# Shaping a minibinder against a Cellvibrio DUF2383 protein

A binder for this site on the DUF2383 domain-containing protein from Cellvibrio faces mixed chemistry. The largely helical surface presents leucine, methionine and alanine side chains close to aspartates and glutamates. Burying nonpolar groups is generally favorable, whereas stripping water from a charge is costly unless a partner compensates.

Target sequence: MFRLLSDTEVALNELLIACRESIDHYQDATELVENPDIADIFLEAAKNKKLFLARLEIAIRDLGDLPSVPDPDKETGEMMLHHLGAALSADYTNEALAQRISAEEHILALINAARTTNPNPSCMHLLNDLSKHSENTIEKLTAHH

Starting binder, a helical design of 87 residues: STRELKREIREALRSGGGDPREAYESARELLRARIARGDRVARRFLVFIERIFERFRRFRRRDGDDDDDDDAYEDLIELLARLLRQD

In silico complex, binder last:
């Protein structure tokens, strides 16, 4: 059965994918960073984003769509190259912080794009909560960067 | 040094004789040997490539009916070749 996706469905699925990628990368970085304060920030960011991921999945289903399953990253091949390059870096912690800040800024851009689709009030509330989370996370990461 | 590690990884990949699976396994063997000597960079790199491989494997299995991992190995080796081409 064929159905065209609304602008909101497209925007939320793009946001969902970015959130899943962010969670995976926070979890990876948590295991590799030697500074325990930074590792705690990464761990908490992953935990909180998982809660938002669950809310996003519900919101997508409520629109009549199926949440995107994380895809191997054909369009994120450049991101994978950056992460592999950071893994080879002598200053991994600094590179991981920079990458996580950039990823949160990307998520904020996707949130704003989703807002422009005029989603229902429940979805708008979710977007505002996630925006606050990402802004707070950037503040914490920047303090260590 | 990171330059030396990249060179060694390139050599390990070439030792696979054009077989992506053997190239991947040769690179893992090199990285494990360095890890045994306390090389933290090799440990980080191995963690990342193994996780990327699992992502490619899940995608290929979900998207296709073929149970072998040949395409996932090819995807990973192509990505590693792109990384290691930089001067």
């Amino acid at each position: 059965m064929f159905r065209l996706l609304s602008d909101t469905e497209v925007a939320l699925n793009e946001l969902l994918i970015a959130c899943r990628e962010s969670i995976d990368h926070y979890q990876d970085a948590t295991e590799l960073v030697e500074n325990p304060d930074i590792a705690d920030i990464f761990l908490e960011a992953a935990k909180n984003k998982k809660l938002f991921l669950a809310r996003l999945e519900i919101a997508i289903r409520d629109l009549g769509d199926l949440p995107s399953v994380p895809d191997p990253d054909k369009e994120t091949g450049e991101m994978m190259l950056h992460h592999l390059g950071a893994a080879l870096s002598a200053d991994y912690t600094n590179e991981a912080l920079a990458q996580r800040i950039s990823a949160e800024e990307h998520i904020l851009a996707l949130i704003n794009a989703a807002r422009t689709t005029n989603p229902n009030p429940s979805c708008m509330h979710l977007l505002n909560d996630l925006s606050k989370h990402s802004e707070n996370t950037i503040e914490k990461l920047t303090a260590h960067h | 040094s990171t330059r030396e590690l990249k060179r060694e990884i390139r050599e390990a990949l070439r030792s696979g004789g054009g077989d992506p699976r053997e190239a991947y396994e040769s690179a893992r063997e090199l990285l494990r040997a360095r890890i045994a000597r306390g090389d933290r960079v090799a440990r980080r790199f191995l963690v990342f490539i193994e996780r990327i491989f699992e992502r490619f494997r899940r995608f290929r299995r979900r998207d296709g009916d073929d149970d072998d991992d040949d395409d996932a190995y090819e995807d990973l080796i192509e990505l590693l070749a792109r990384l290691l081409r930089q001067d």

Every structure and binding outcome here is predicted by computation, and none is measured. Each round applies its replacements to the running best, initially the starting binder.

## Round 1: R44I

Binder R44, in helix 3, rests against target L32, A87 and Y92 and hydrogen-bonds to the backbone of A87 and S89. With isoleucine there, the modelled interaction gets weaker, and arginine stays. The variant cannot be placed reliably, so its contacts are unknown. A nonpolar side chain may be a poor neighbor for those backbone groups.

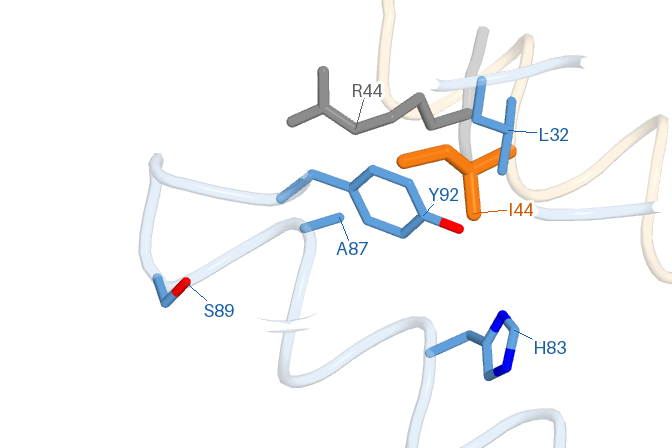
R44I beside target L32, H83, A87, S89 and Y92, with the old side chain in gray, the new one in orange and target residues in blue. In every panel, a dashed line is a polar contact in that particular model; the text counts only contacts that most of the models share.

## Round 2: R44E+F48Y

This pair reverses the charge of binder R44 and adds a hydroxyl to nearby F48, which touches target D28, L32, H83, L84, A87 and Y92. The modelled interaction weakens, and both are dropped. No dependable pose emerges. Glutamate might be repelled by the acidic target, or the hydroxyl might be costly to bury.

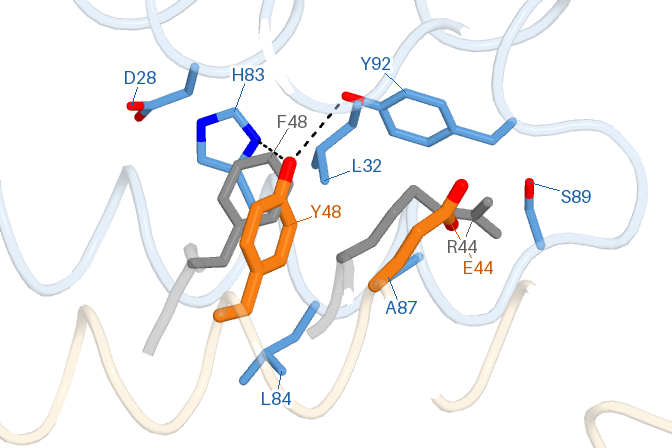
R44E+F48Y with target D28, L32, H83, L84, A87, S89 and Y92.

## Round 3: K6R

In helix 1, binder K6 lies against target L88. Arginine leaves the modelled interaction about the same, so lysine is retained. R6 only grazes L88, while binder T2 shifts its packing from target L88 to A90. The two long, positive side chains seem roughly interchangeable here.

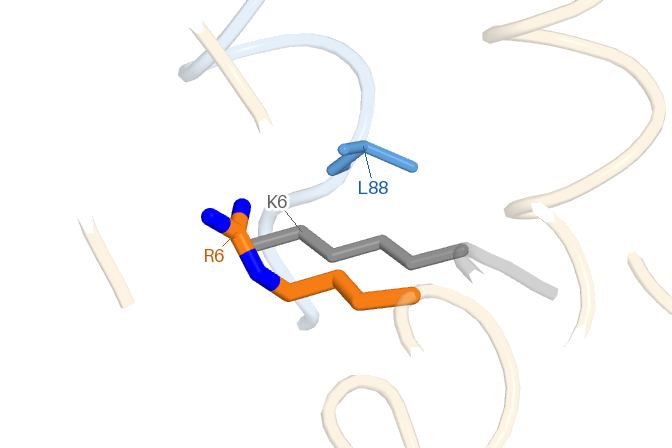
K6R next to target L88.

## Round 4: L83H

Binder L83, in helix 4, meets target L81 and L84. Histidine makes the modelled interaction weaker and is discarded. The variant's placement is uncertain, but a polar ring plausibly suits these leucines less well than another leucine does.

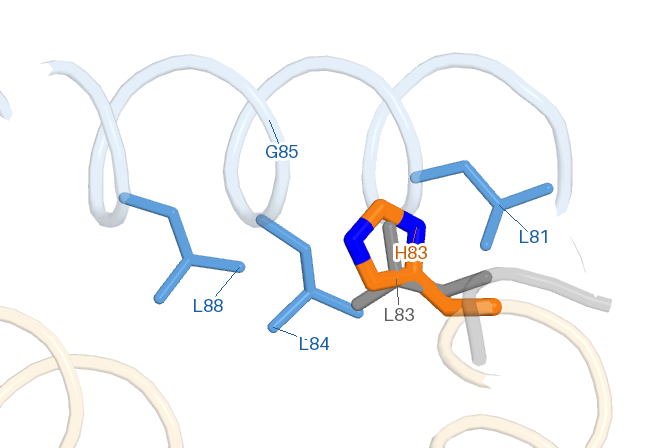
L83H near target L81, L84, G85 and L88.

## Round 5: L30R+V47I

Neither binder L30, in helix 2, nor V47, in helix 3, touches the target consistently. Replacing both strengthens the modelled interaction, and the pair joins the running best.

I47 now reaches target L32, while R30 has no lasting partner on the target. Binder R82 gains a hydrogen bond to the backbone of target T76, and binder F56 loses target M80. Isoleucine's extra carbon may improve packing, but neither replacement is tried alone, so neither can take the credit.

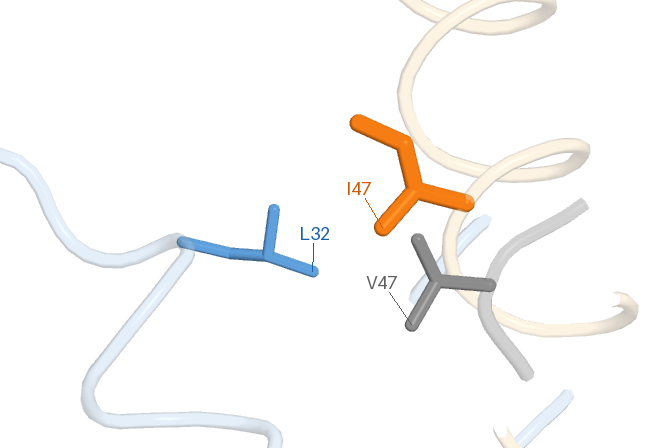
V47I beside target L32.

## Round 6: V41M+L83H

Binder V41, in helix 3, contacts target L88, and binder L83 now contacts target L84. The double replacement gives a weaker modelled interaction and is set aside. There is no trustworthy pose to inspect. Histidine was unfavorable alone and could account for this, leaving methionine's effect unknown.

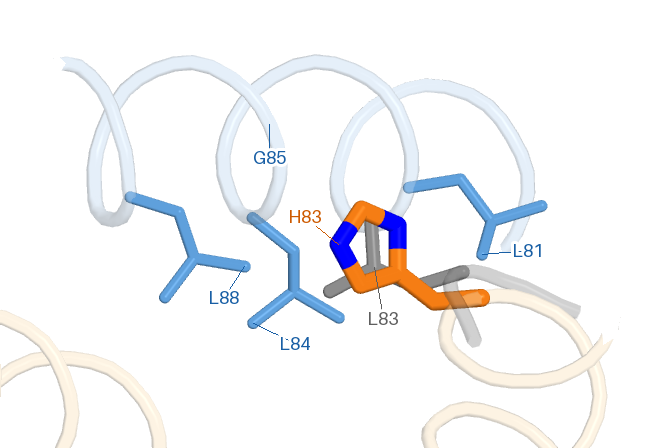
L83H among target L81, L84, G85 and L88.

## Round 7: R60Y

Binder R60, in helix 3, makes no persistent contact with the target. With tyrosine, the modelled interaction gets stronger, and R60Y is carried forward. Y60 settles against target P72. Aromatic rings often pack well on proline, which probably explains the gain.

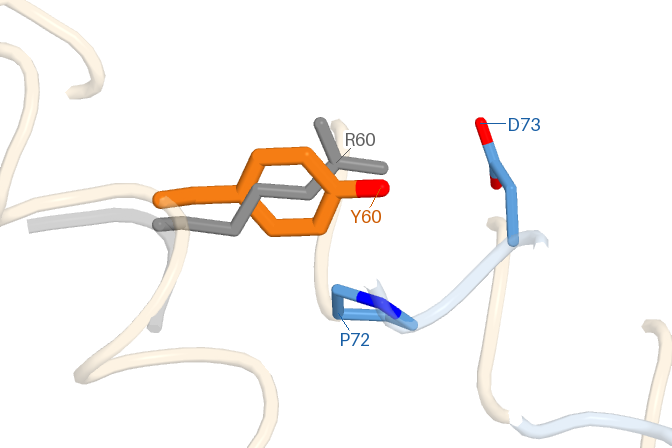
R60Y with target P72 and D73.

## Round 8: R55K

From helix 3, binder R55 lies against target D24 and forms salt bridges with D24 and D28. Lysine weakens the modelled interaction, so arginine remains.

K55 holds D24 but loses D28. Binder L5, I47 and F48 also lose contact with target L88, L32 and D28, respectively. Arginine's broad guanidinium group can probably span neighboring carboxylates in a way that lysine's compact amine cannot.

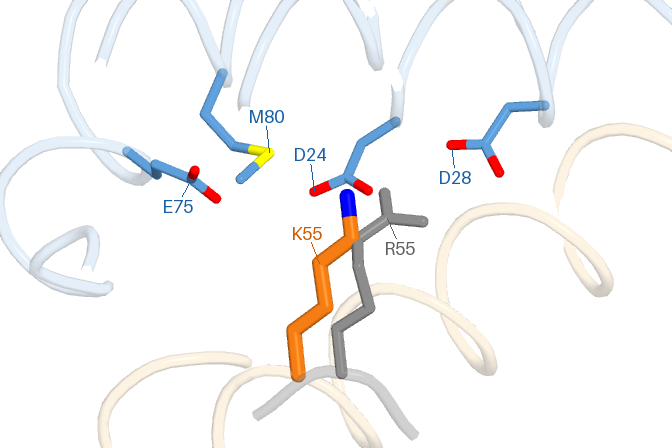
R55K with target D24, D28, E75 and M80.

## Round 9: L5W

Binder L5, in helix 1, leans on target L88. The modelled interaction becomes much weaker with tryptophan, which is rejected.

W5 still touches L88, but binder T2 and K6 lose their hold on it, including T2's hydrogen bond to its backbone. New contacts from binder R51, Y60 and Q86 to target E31, D73 and L81, respectively, do not compensate. The bulky ring may wedge helix 1 away.

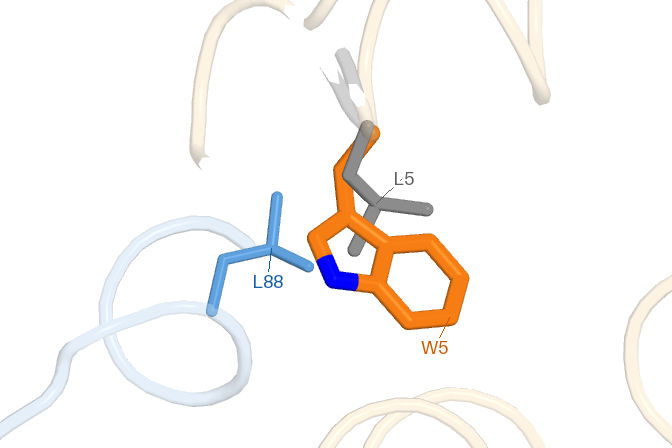
L5W beside target L88.

## Round 10: R44N

Binder R44 still touches target L32, A87 and Y92 and bonds to the backbone of A87 and S89. Asparagine leaves the modelled interaction essentially unchanged, and the running best keeps arginine.

N44 retains only the L32 contact. Binder R51 gains packing against target E31, while binder T2 loses packing against target L88. Arginine's hydrogen bonds thus appear dispensable, at least with a neutral, polar substitute.

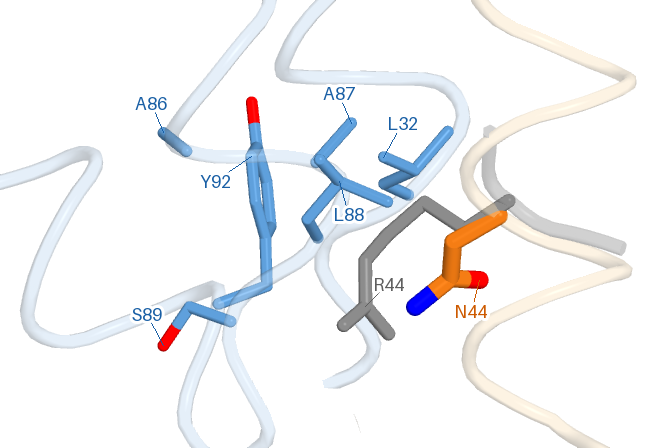
R44N with target L32, A86, A87, L88, S89 and Y92.

## Round 11: R44S+F59Y

Serine shortens binder R44, beside target L32, A87 and Y92, while tyrosine replaces helix 3's F59, which covers target P70, D71 and P72. A much weaker modelled interaction results, and neither is kept. With no reliable pose, contacts cannot explain the loss or divide it between the replacements.

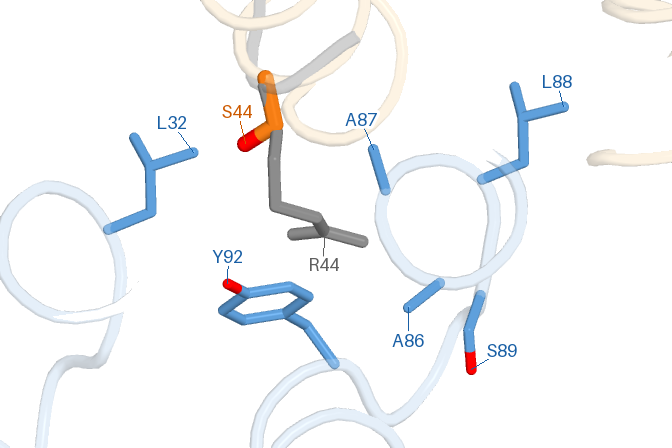
R44S, laid onto the earlier design's pose, near target L32, A87, S89 and Y92.

## Round 12: R44D+L79Q

Binder R44, bonded to the target's backbone, becomes aspartate. Binder L79, in helix 4 against target T76, M80, L81 and L84, becomes glutamine. The modelled interaction weakens sharply, and the running best stands. The variant finds no convincing placement. Added negative charge, a polar amide amid nonpolar neighbors, or both could be responsible.

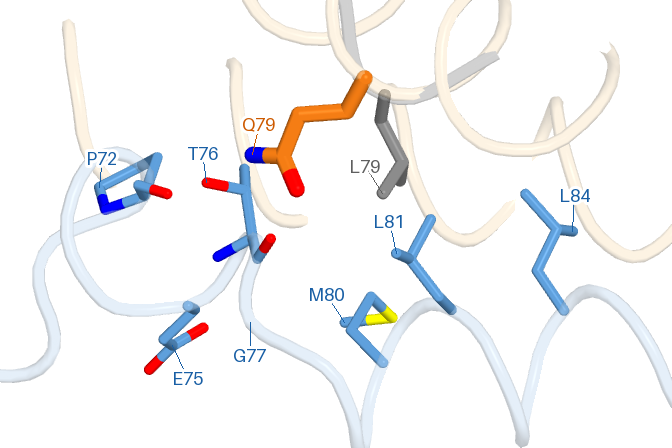
L79Q, laid onto the earlier design's pose, near target T76, M80, L81 and L84.

## Round 13: L79N

Asparagine replaces binder L79, the leucine nestled among target T76, M80, L81 and L84. The modelled interaction gets far weaker, so leucine stays.

N79 touches only M80. Binder F48, F56 and F59 lose target D28, P72 and P70, respectively, although binder R40 and R51 gain contacts with target E34 and E31. A small polar amide probably cannot fill this nonpolar patch, and the disturbance seems to spread to helix 3.

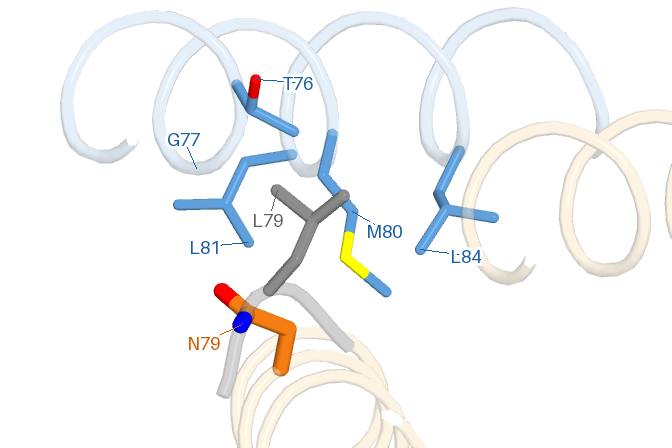
L79N with target T76, G77, M80, L81 and L84.

## Round 14: R44F

Phenylalanine takes the place of binder R44, which contacts target L32, A87, S89 and Y92. This greatly weakens the modelled interaction and is not adopted. No credible pose is available. Taken with isoleucine and asparagine, the result suggests that polarity matters more than length here.

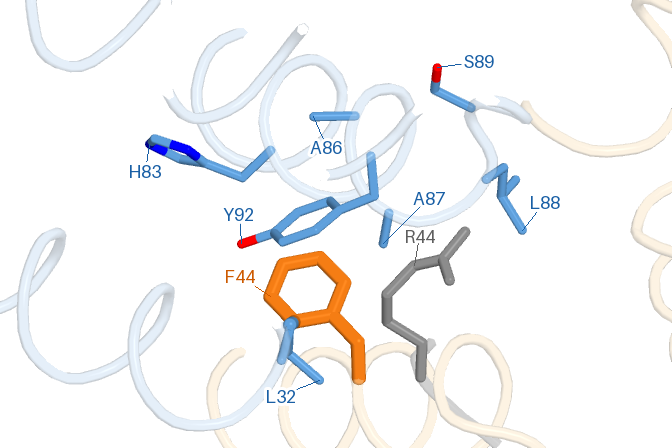
R44F near target L32, H83, A87, S89 and Y92.

## Round 15: F48M

In the running best, binder F48 touches target D28, L32, H83, A87 and Y92. Methionine makes the modelled interaction much stronger and is carried forward.

M48 gives up Y92, picks up target L84 and keeps the other contacts, while binder F59 gains target V69. A flexible nonpolar chain probably follows this surface better than a rigid ring.

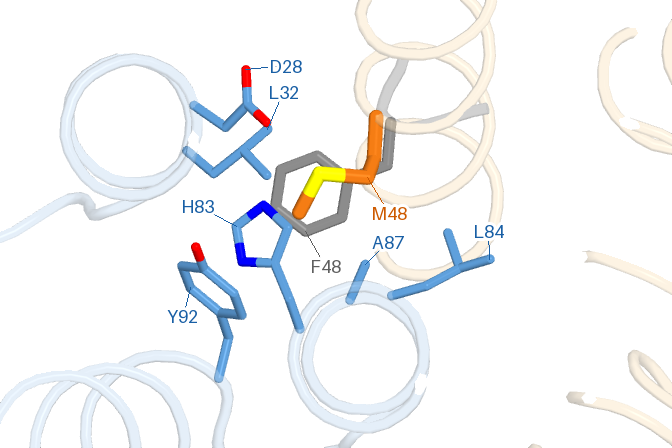
F48M among target D28, L32, H83, L84, A87 and Y92.

## Round 16: I52V

Binder I52, in helix 3, just brushes target M80 and L84. The modelled interaction holds roughly steady with valine, and isoleucine is retained. V52 rests on M80, but binder F45 loses target L84 and binder F59 loses target V69. These small shifts may offset one another.

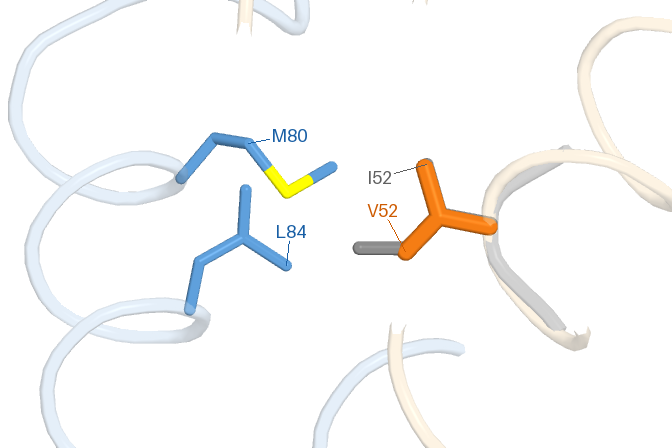
I52V beside target M80 and L84.

## The resulting design

The overall best comes from round 15 and carries L30R+V47I+F48M+R60Y. Its modelled interaction is much stronger than the starting binder's, and its interface is confidently predicted.

Final sequence: STRELKREIREALRSGGGDPREAYESARERLRARIARGDRVARRFLIMIERIFERFRRFYRRDGDDDDDDDAYEDLIELLARLLRQD

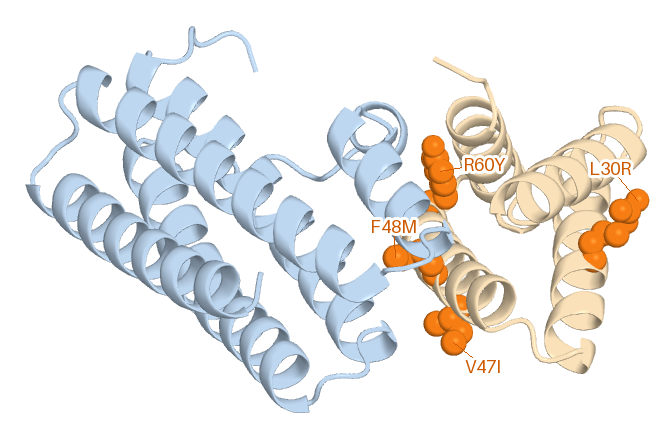
The whole final complex, with the target in pale blue, the binder in pale orange and side chains that differ from the start as orange spheres.

## What this target wants

The predictions favor a nonpolar center, with flexible methionine at binder position 48 and leucines at 79 and 83, all meeting target L84. Binder L5, V41 and F45 gather around target L88. Binder I47 reaches target L32, although its benefit is not separated from that of L30R.

Around this center, the favored design sets aromatic rings at binder positions 56, 59 and 60 against target P72, with direct support for tyrosine at 60. For the acidic patch, the predictions prefer arginine at binder position 55, bridging target D24 and D28. Binder R40 and R51 supply further salt bridges, and position 44 accepts arginine or asparagine.

In the binder, the predictions argue against polar replacements at 79 and 83, nonpolar ones at 44, tryptophan's bulk at 5 and lysine at 55.